Engineer: The target is a DUF7424 domain-containing protein from Alcaligenaceae.

Target sequence: MSRMKRIAVLACVAALISGCKTTVETAVSLSDLLTAPSKQLPGNLYVEVPSCQSHEDSRLPSTSVQDVQKAMPGIFSDAKYQECFRKGFDSYVRFSVPIFLDKDLDGKPASPSHINLISNEKALLRVSVPDQVKARIINAQKRSPVGGLDLKFVIRVKNDTGKDFAFTALAAYIDRTPHVFNSLTVKRGGEFVITLSDVSARSALDKGEALVLLLPSN

Starting minibinder: DEGIEYIVILLAAAQEFWVENISPEVKQQLLKAMAYFSPGFEVSDEFEEELEKLLSRDTPPTLDDLEELFKLLGKDDEFKELYIQFAAEKKGK

Analyst: All structures and effects on binding here are computed, with nothing measured at the bench.

Engineer: The first trial is Y6N. The binder's Tyr6, in helix 1, rests against target Leu211. What happens?

Analyst: The ranking is essentially unchanged, so the starting design remains the running best. Asn6 only grazes Leu211, which suggests that the ring's contact is dispensable.

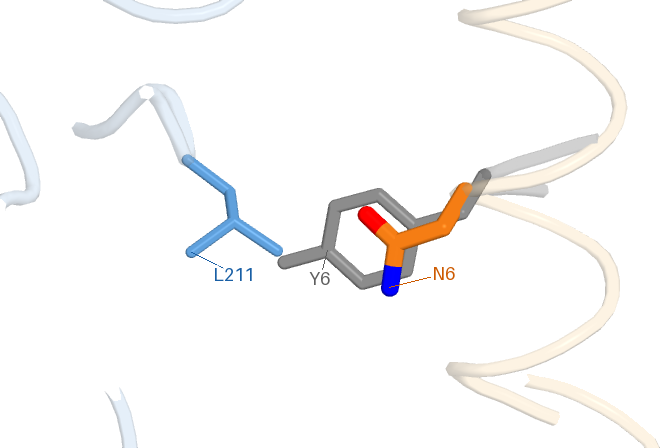
Y6N beside target Leu211, with the old side chain in gray, the new one in orange and the target in blue. Dashes in these pictures mark polar contacts in a single prediction; the text goes by what most predictions agree on, which may be fewer bonds.

Engineer: What about E16N? Binder Glu16 lies against target Ser197 and the similarly charged Asp198, and hydrogen-bonds to the backbone of Asp198 and Val199.

Analyst: That is expected to reduce affinity, so Glu16 stays. The shorter asparagine scarcely reaches Asp198 and Val199. The backbone bonds probably outweigh any repulsion between the acids.

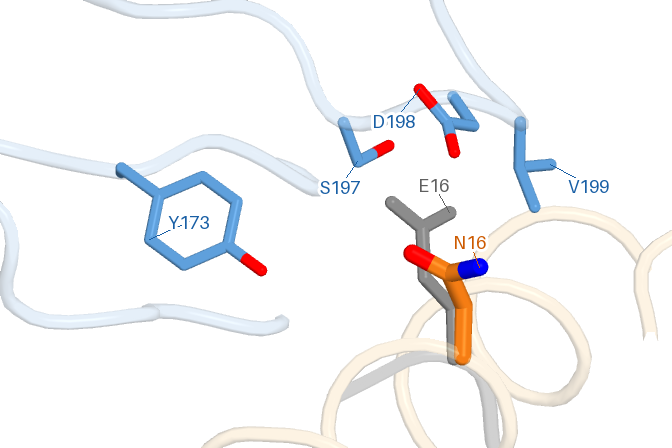
E16N with target Tyr173, Ser197, Asp198 and Val199.

Engineer: In binder helix 2, Phe37 meets target Leu170, Phe181 and Leu211. How does F37V do?

Analyst: It ranks worse and is dropped. Val37 makes no lasting target contact, and binder Leu10 and Val26 lose contacts too. Valine seems too short to reach this hydrophobic patch.

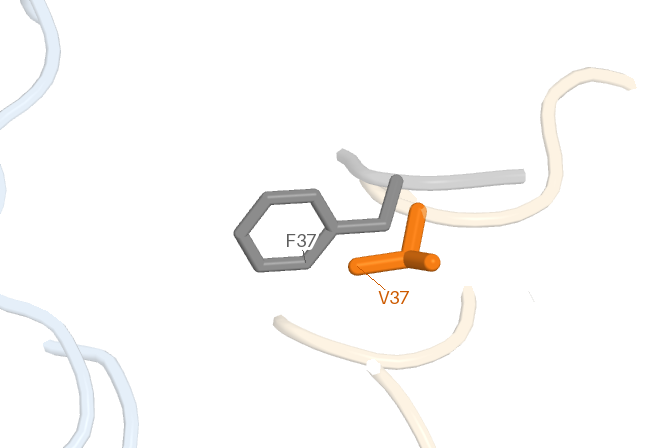
F37V, with the old binder laid onto the new pose and no target residue near enough to draw.

Engineer: Binder Ala13 sits against target Ala171. What does A13L do?

Analyst: By the model, it is far less likely to bind, so Ala13 stays. No reliable pose emerges, leaving the new contacts unknown. Leucine may simply not fit where the helix approaches the target so closely.

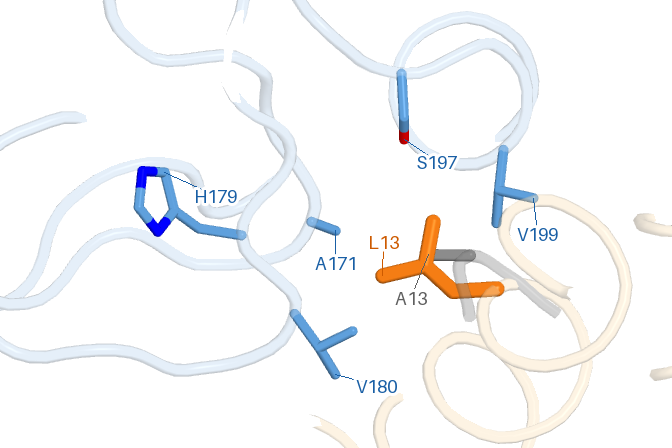
A13L with target Ala171, His179, Val180, Ser197 and Val199.

Engineer: And A12Y? Binder Ala12 touches target Val199.

Analyst: The predicted effect is positive, and this becomes the running best. Tyr12 still meets Val199, while the pose shifts and binder Val26 loses contact with target Val180. The ring may cover Val199 more fully, though the shift could also contribute.

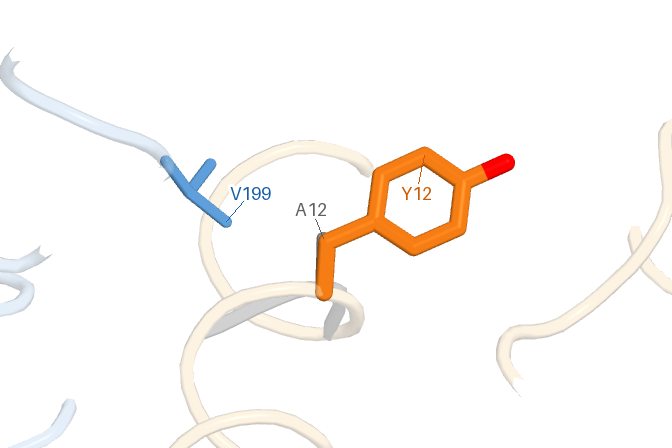
A12Y beside target Val199.

Engineer: With Tyr12 in place, binder Leu10 contacts target Ala171, Val180 and Phe181. How does L10I compare?

Analyst: It is predicted to destabilize the complex, so Leu10 remains. The pose moves, and Ile10 touches target Leu170 and Val180 but misses Ala171 and Phe181. Branching nearer the backbone probably suits this surface less well.

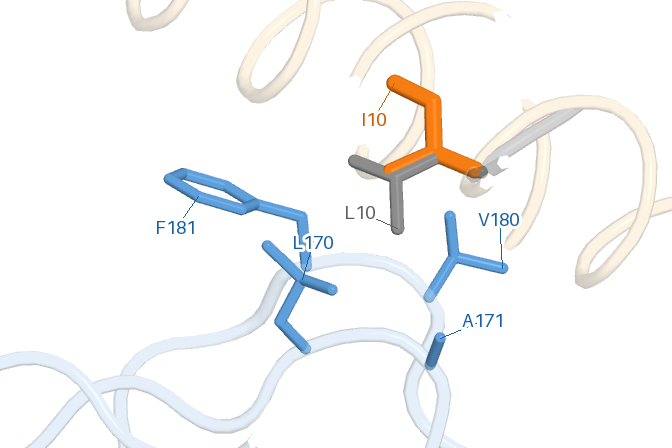
L10I with target Leu170, Ala171, Val180 and Phe181.

Engineer: Ile22 lies in a binder loop and has no persistent target contact. What comes of I22G?

Analyst: It is expected to enhance affinity and joins A12Y in the running best. Gly22 also stays clear of the target, but binder Asn21, Leu82 and Phe86 gain contacts with target Pro178, Lys207 and Asp198, respectively. Binder Glu16 loses its bond to target Val199. Glycine's backbone freedom may let the helices settle differently.

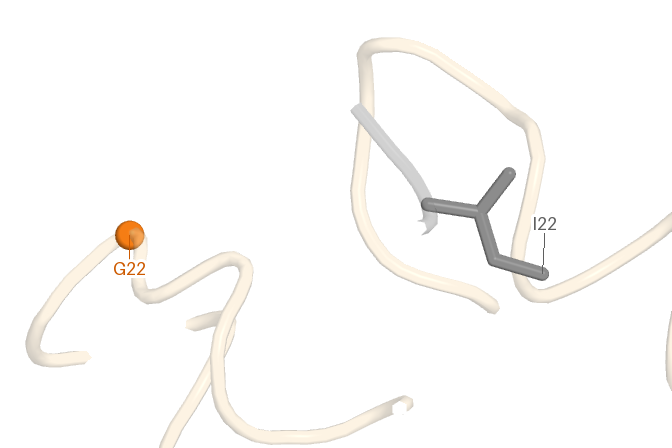
I22G, with the old binder overlaid on the new pose and no target residue close enough to show.

Engineer: Binder Asn21 now hydrogen-bonds to target Tyr173 and leans on Pro178. Does N21T matter?

Analyst: It ranks about level, and the running best stands. Thr21 keeps the Pro178 contact without the hydrogen bond, and binder Leu10 loses some packing. That bond appears to add little.

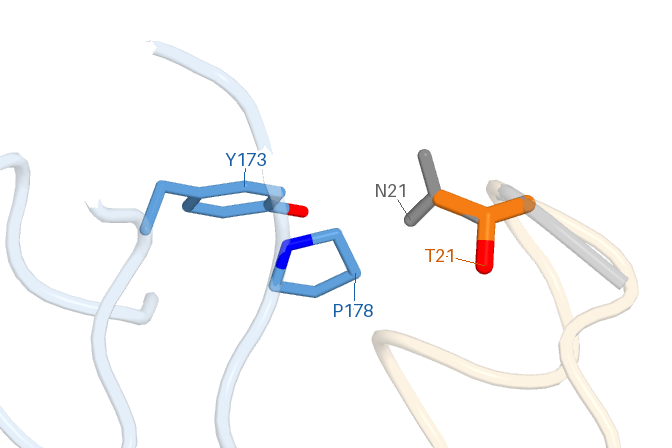
N21T with target Tyr173 and Pro178.

Engineer: Leu30, in binder helix 2, rests on target Val180. What about L30A?

Analyst: The predicted effect is neutral, so Leu30 is retained. Ala30 only brushes Val180, and binder Leu10 loses target Phe181. A large side chain seems unnecessary at position 30.

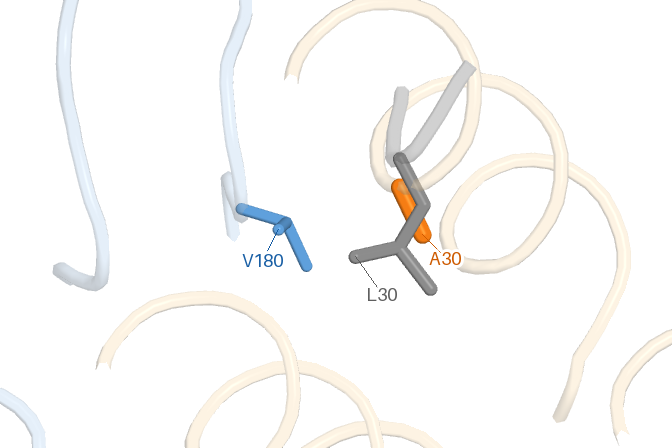
L30A beside target Val180.

Engineer: Binder Phe17 contacts target Ala171, Ala172, Tyr173, Pro178, His179, Val180 and Ser197. How does F17V fare?

Analyst: It ranks worse and is set aside. Val17 reaches only Pro178, and binder Ile9 and Leu10 lose packing, although Glu16 regains its bond to target Val199. Valine likely leaves empty much of the space the ring fills.

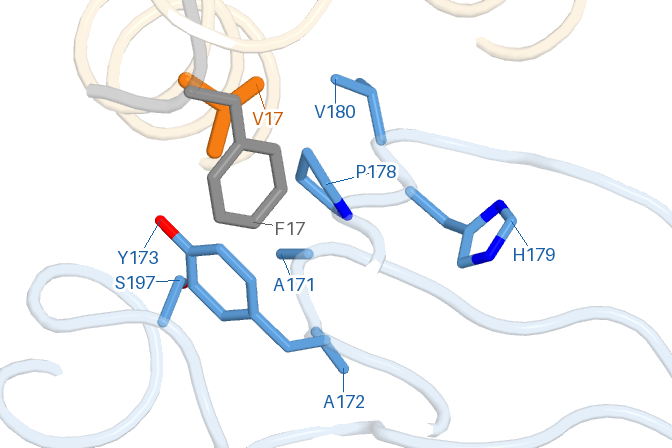
F17V among target Ala171, Ala172, Tyr173, Pro178, His179, Val180 and Ser197.

Engineer: In binder helix 5, Glu89 forms a salt bridge with target Arg202. What follows from E89I?

Analyst: Affinity is expected to fall, so Glu89 stays. Ile89 lies against Arg202 but cannot pair with its charge. Binder Leu82 and Phe86 lose contacts, while Glu16 recovers its bond to target Val199. The salt bridge may help hold helix 5 against the target.

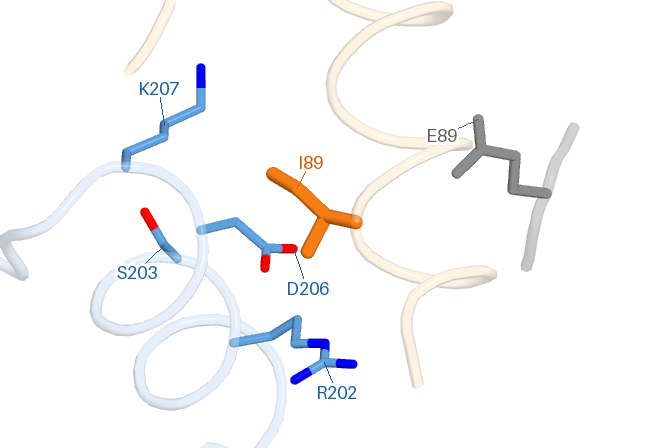
E89I with target Arg202, Ser203, Asp206 and Lys207, the old binder laid onto the new pose.

Engineer: Back at binder Leu30, which touches target Val180, what does L30D give?

Analyst: The predicted effect is strongly negative, and the swap is rejected. Asp30 hardly meets Val180, binder Leu82 loses target Lys207, and binder Glu16 regains its bond to target Val199. Alanine gives up the same Val180 packing without penalty, so the likelier cause is a charge in nonpolar surroundings, or aspartate's poor fit in a helix.

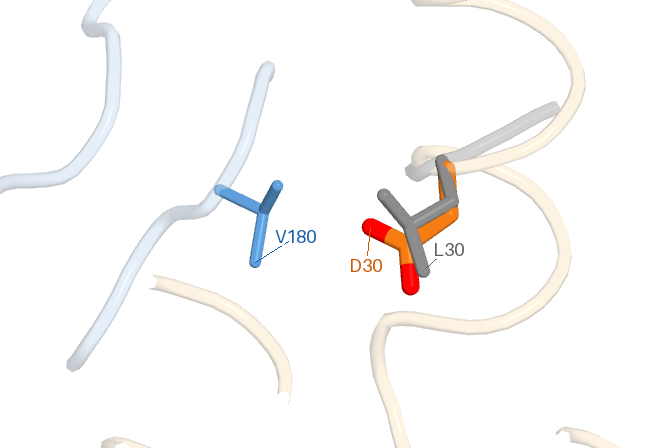
L30D beside target Val180.

Engineer: How about Y6L, where binder Tyr6 lies on target Leu211?

Analyst: The ranking hardly moves, and Tyr6 stays. Leu6 touches target Leu170 as well as Leu211, while binder Leu10 loses target Phe181. With asparagine also tolerated earlier, this position looks permissive.

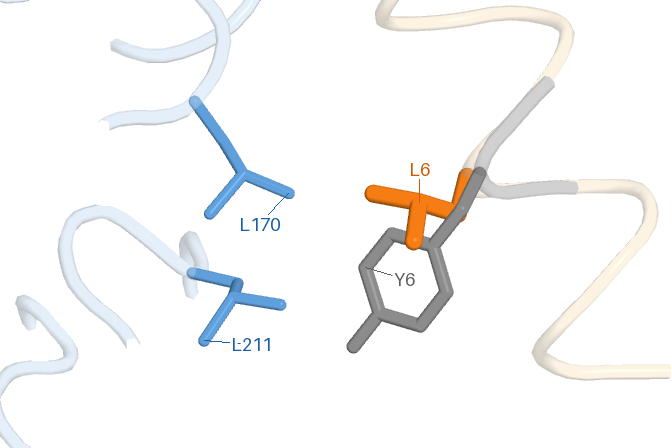
Y6L with target Leu170 and Leu211.

Engineer: Leu82, in binder helix 5, sits against target Lys207. And L82Q?

Analyst: By the model, it is about as likely to bind, so the running best holds. Gln82 keeps the Lys207 contact, which apparently does not require a purely hydrophobic partner.

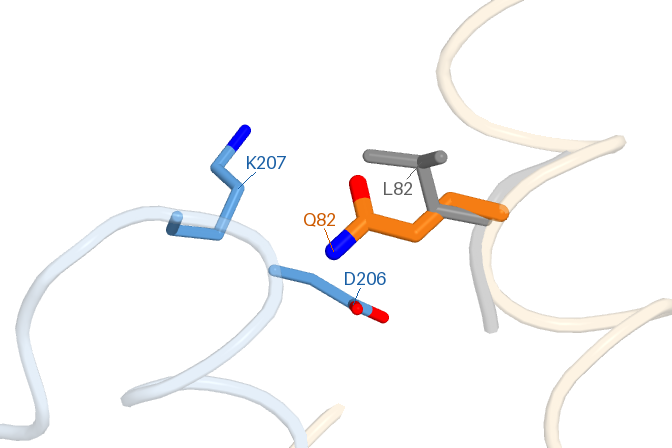
L82Q with target Asp206 and Lys207.

Engineer: Ile9, in binder helix 1, contacts target Val199. What does I9F change?

Analyst: Affinity is expected to stay similar, and Ile9 remains. Phe9 spreads over target Ala171, Val199, Ser200 and Ser203, and binder Ala13 and Glu16 gain contacts. Binder Leu10, Leu30 and Leu82 lose some, however, so the gains and losses may cancel.

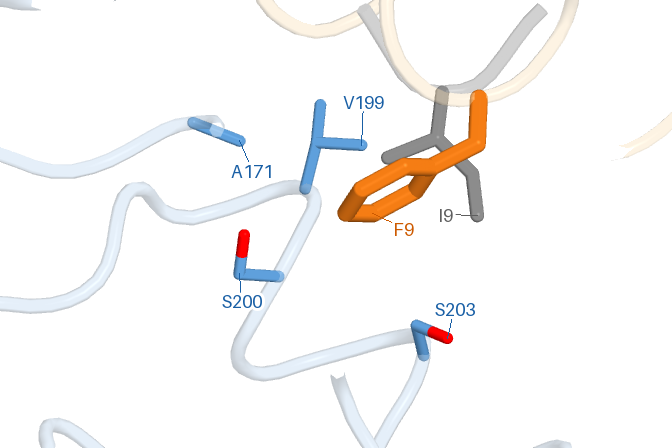
I9F with target Ala171, Val199, Ser200 and Ser203.

Engineer: Binder Glu5 makes a salt bridge with target Lys207. How does E5Q rank?

Analyst: About the same, so it is not carried forward. Gln5 only skims target Ser203 and Lys207. This bridge seems to contribute little, perhaps because water competes for the charges.

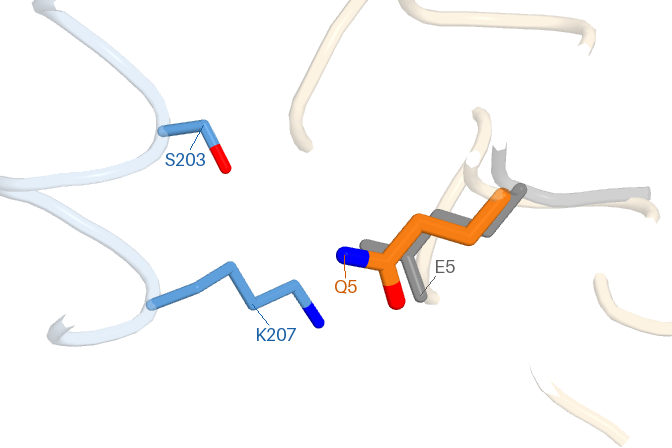
E5Q with target Ser203 and Lys207.

Engineer: Ala33, in binder helix 2, meets target Phe181. What happens with A33I?

Analyst: The swap is predicted to destabilize the complex, so Ala33 stays. Ile33 still touches Phe181, but binder Leu30 loses target Val180. The branched side chain may crowd this spot and nudge the helix away.

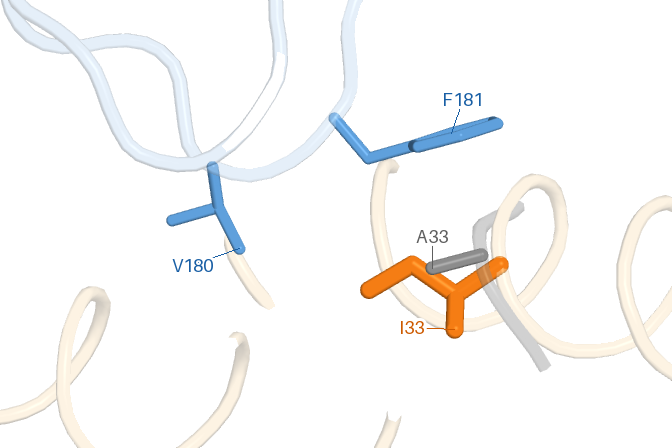
A33I with target Val180 and Phe181.

Engineer: Which design is best overall?

Analyst: The one carrying A12Y+I22G. It ranks far better than the start, and its interface is predicted with confidence.

Final sequence: DEGIEYIVILLYAAQEFWVENGSPEVKQQLLKAMAYFSPGFEVSDEFEEELEKLLSRDTPPTLDDLEELFKLLGKDDEFKELYIQFAAEKKGK

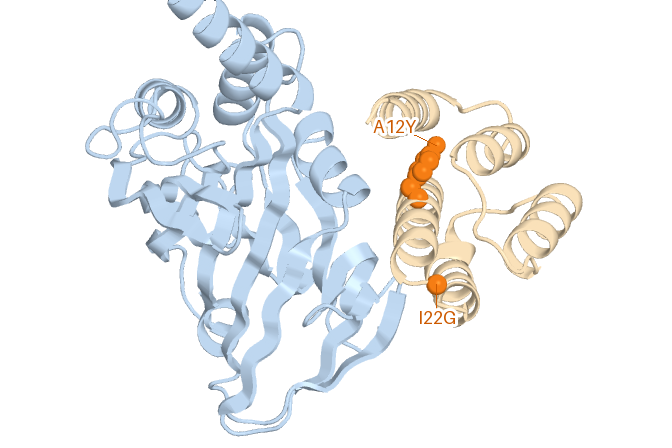
The whole final complex, with the target pale blue, the binder pale orange and the A12Y+I22G positions as orange spheres.

Engineer: What does this target want from a binder?

Analyst: The predictions favor a closely fitted hydrophobic face on binder helices 1 and 2. It needs a broad ring at Phe17, spanning target Ala171, Tyr173 and Val180, and another at Phe37, reaching target Leu170 and Phe181. Between them, binder position 10 prefers leucine to isoleucine, while positions 13 and 33 favor small alanines.

Around that face, the predictions favor binder Glu16 bonding to the backbone of target Asp198, binder Glu89 pairing with target Arg202, and binder Tyr12 on target Val199. Glycine at binder position 22 also helps, apparently indirectly. Binder positions 5, 6, 9, 21 and 82 tolerate the swaps tried without predicted gain.

By the model, the things to avoid in the binder are bulk at 13 or 33, trading the rings at 17 or 37 for valine, giving up the glutamates at 16 or 89, and aspartate at 30.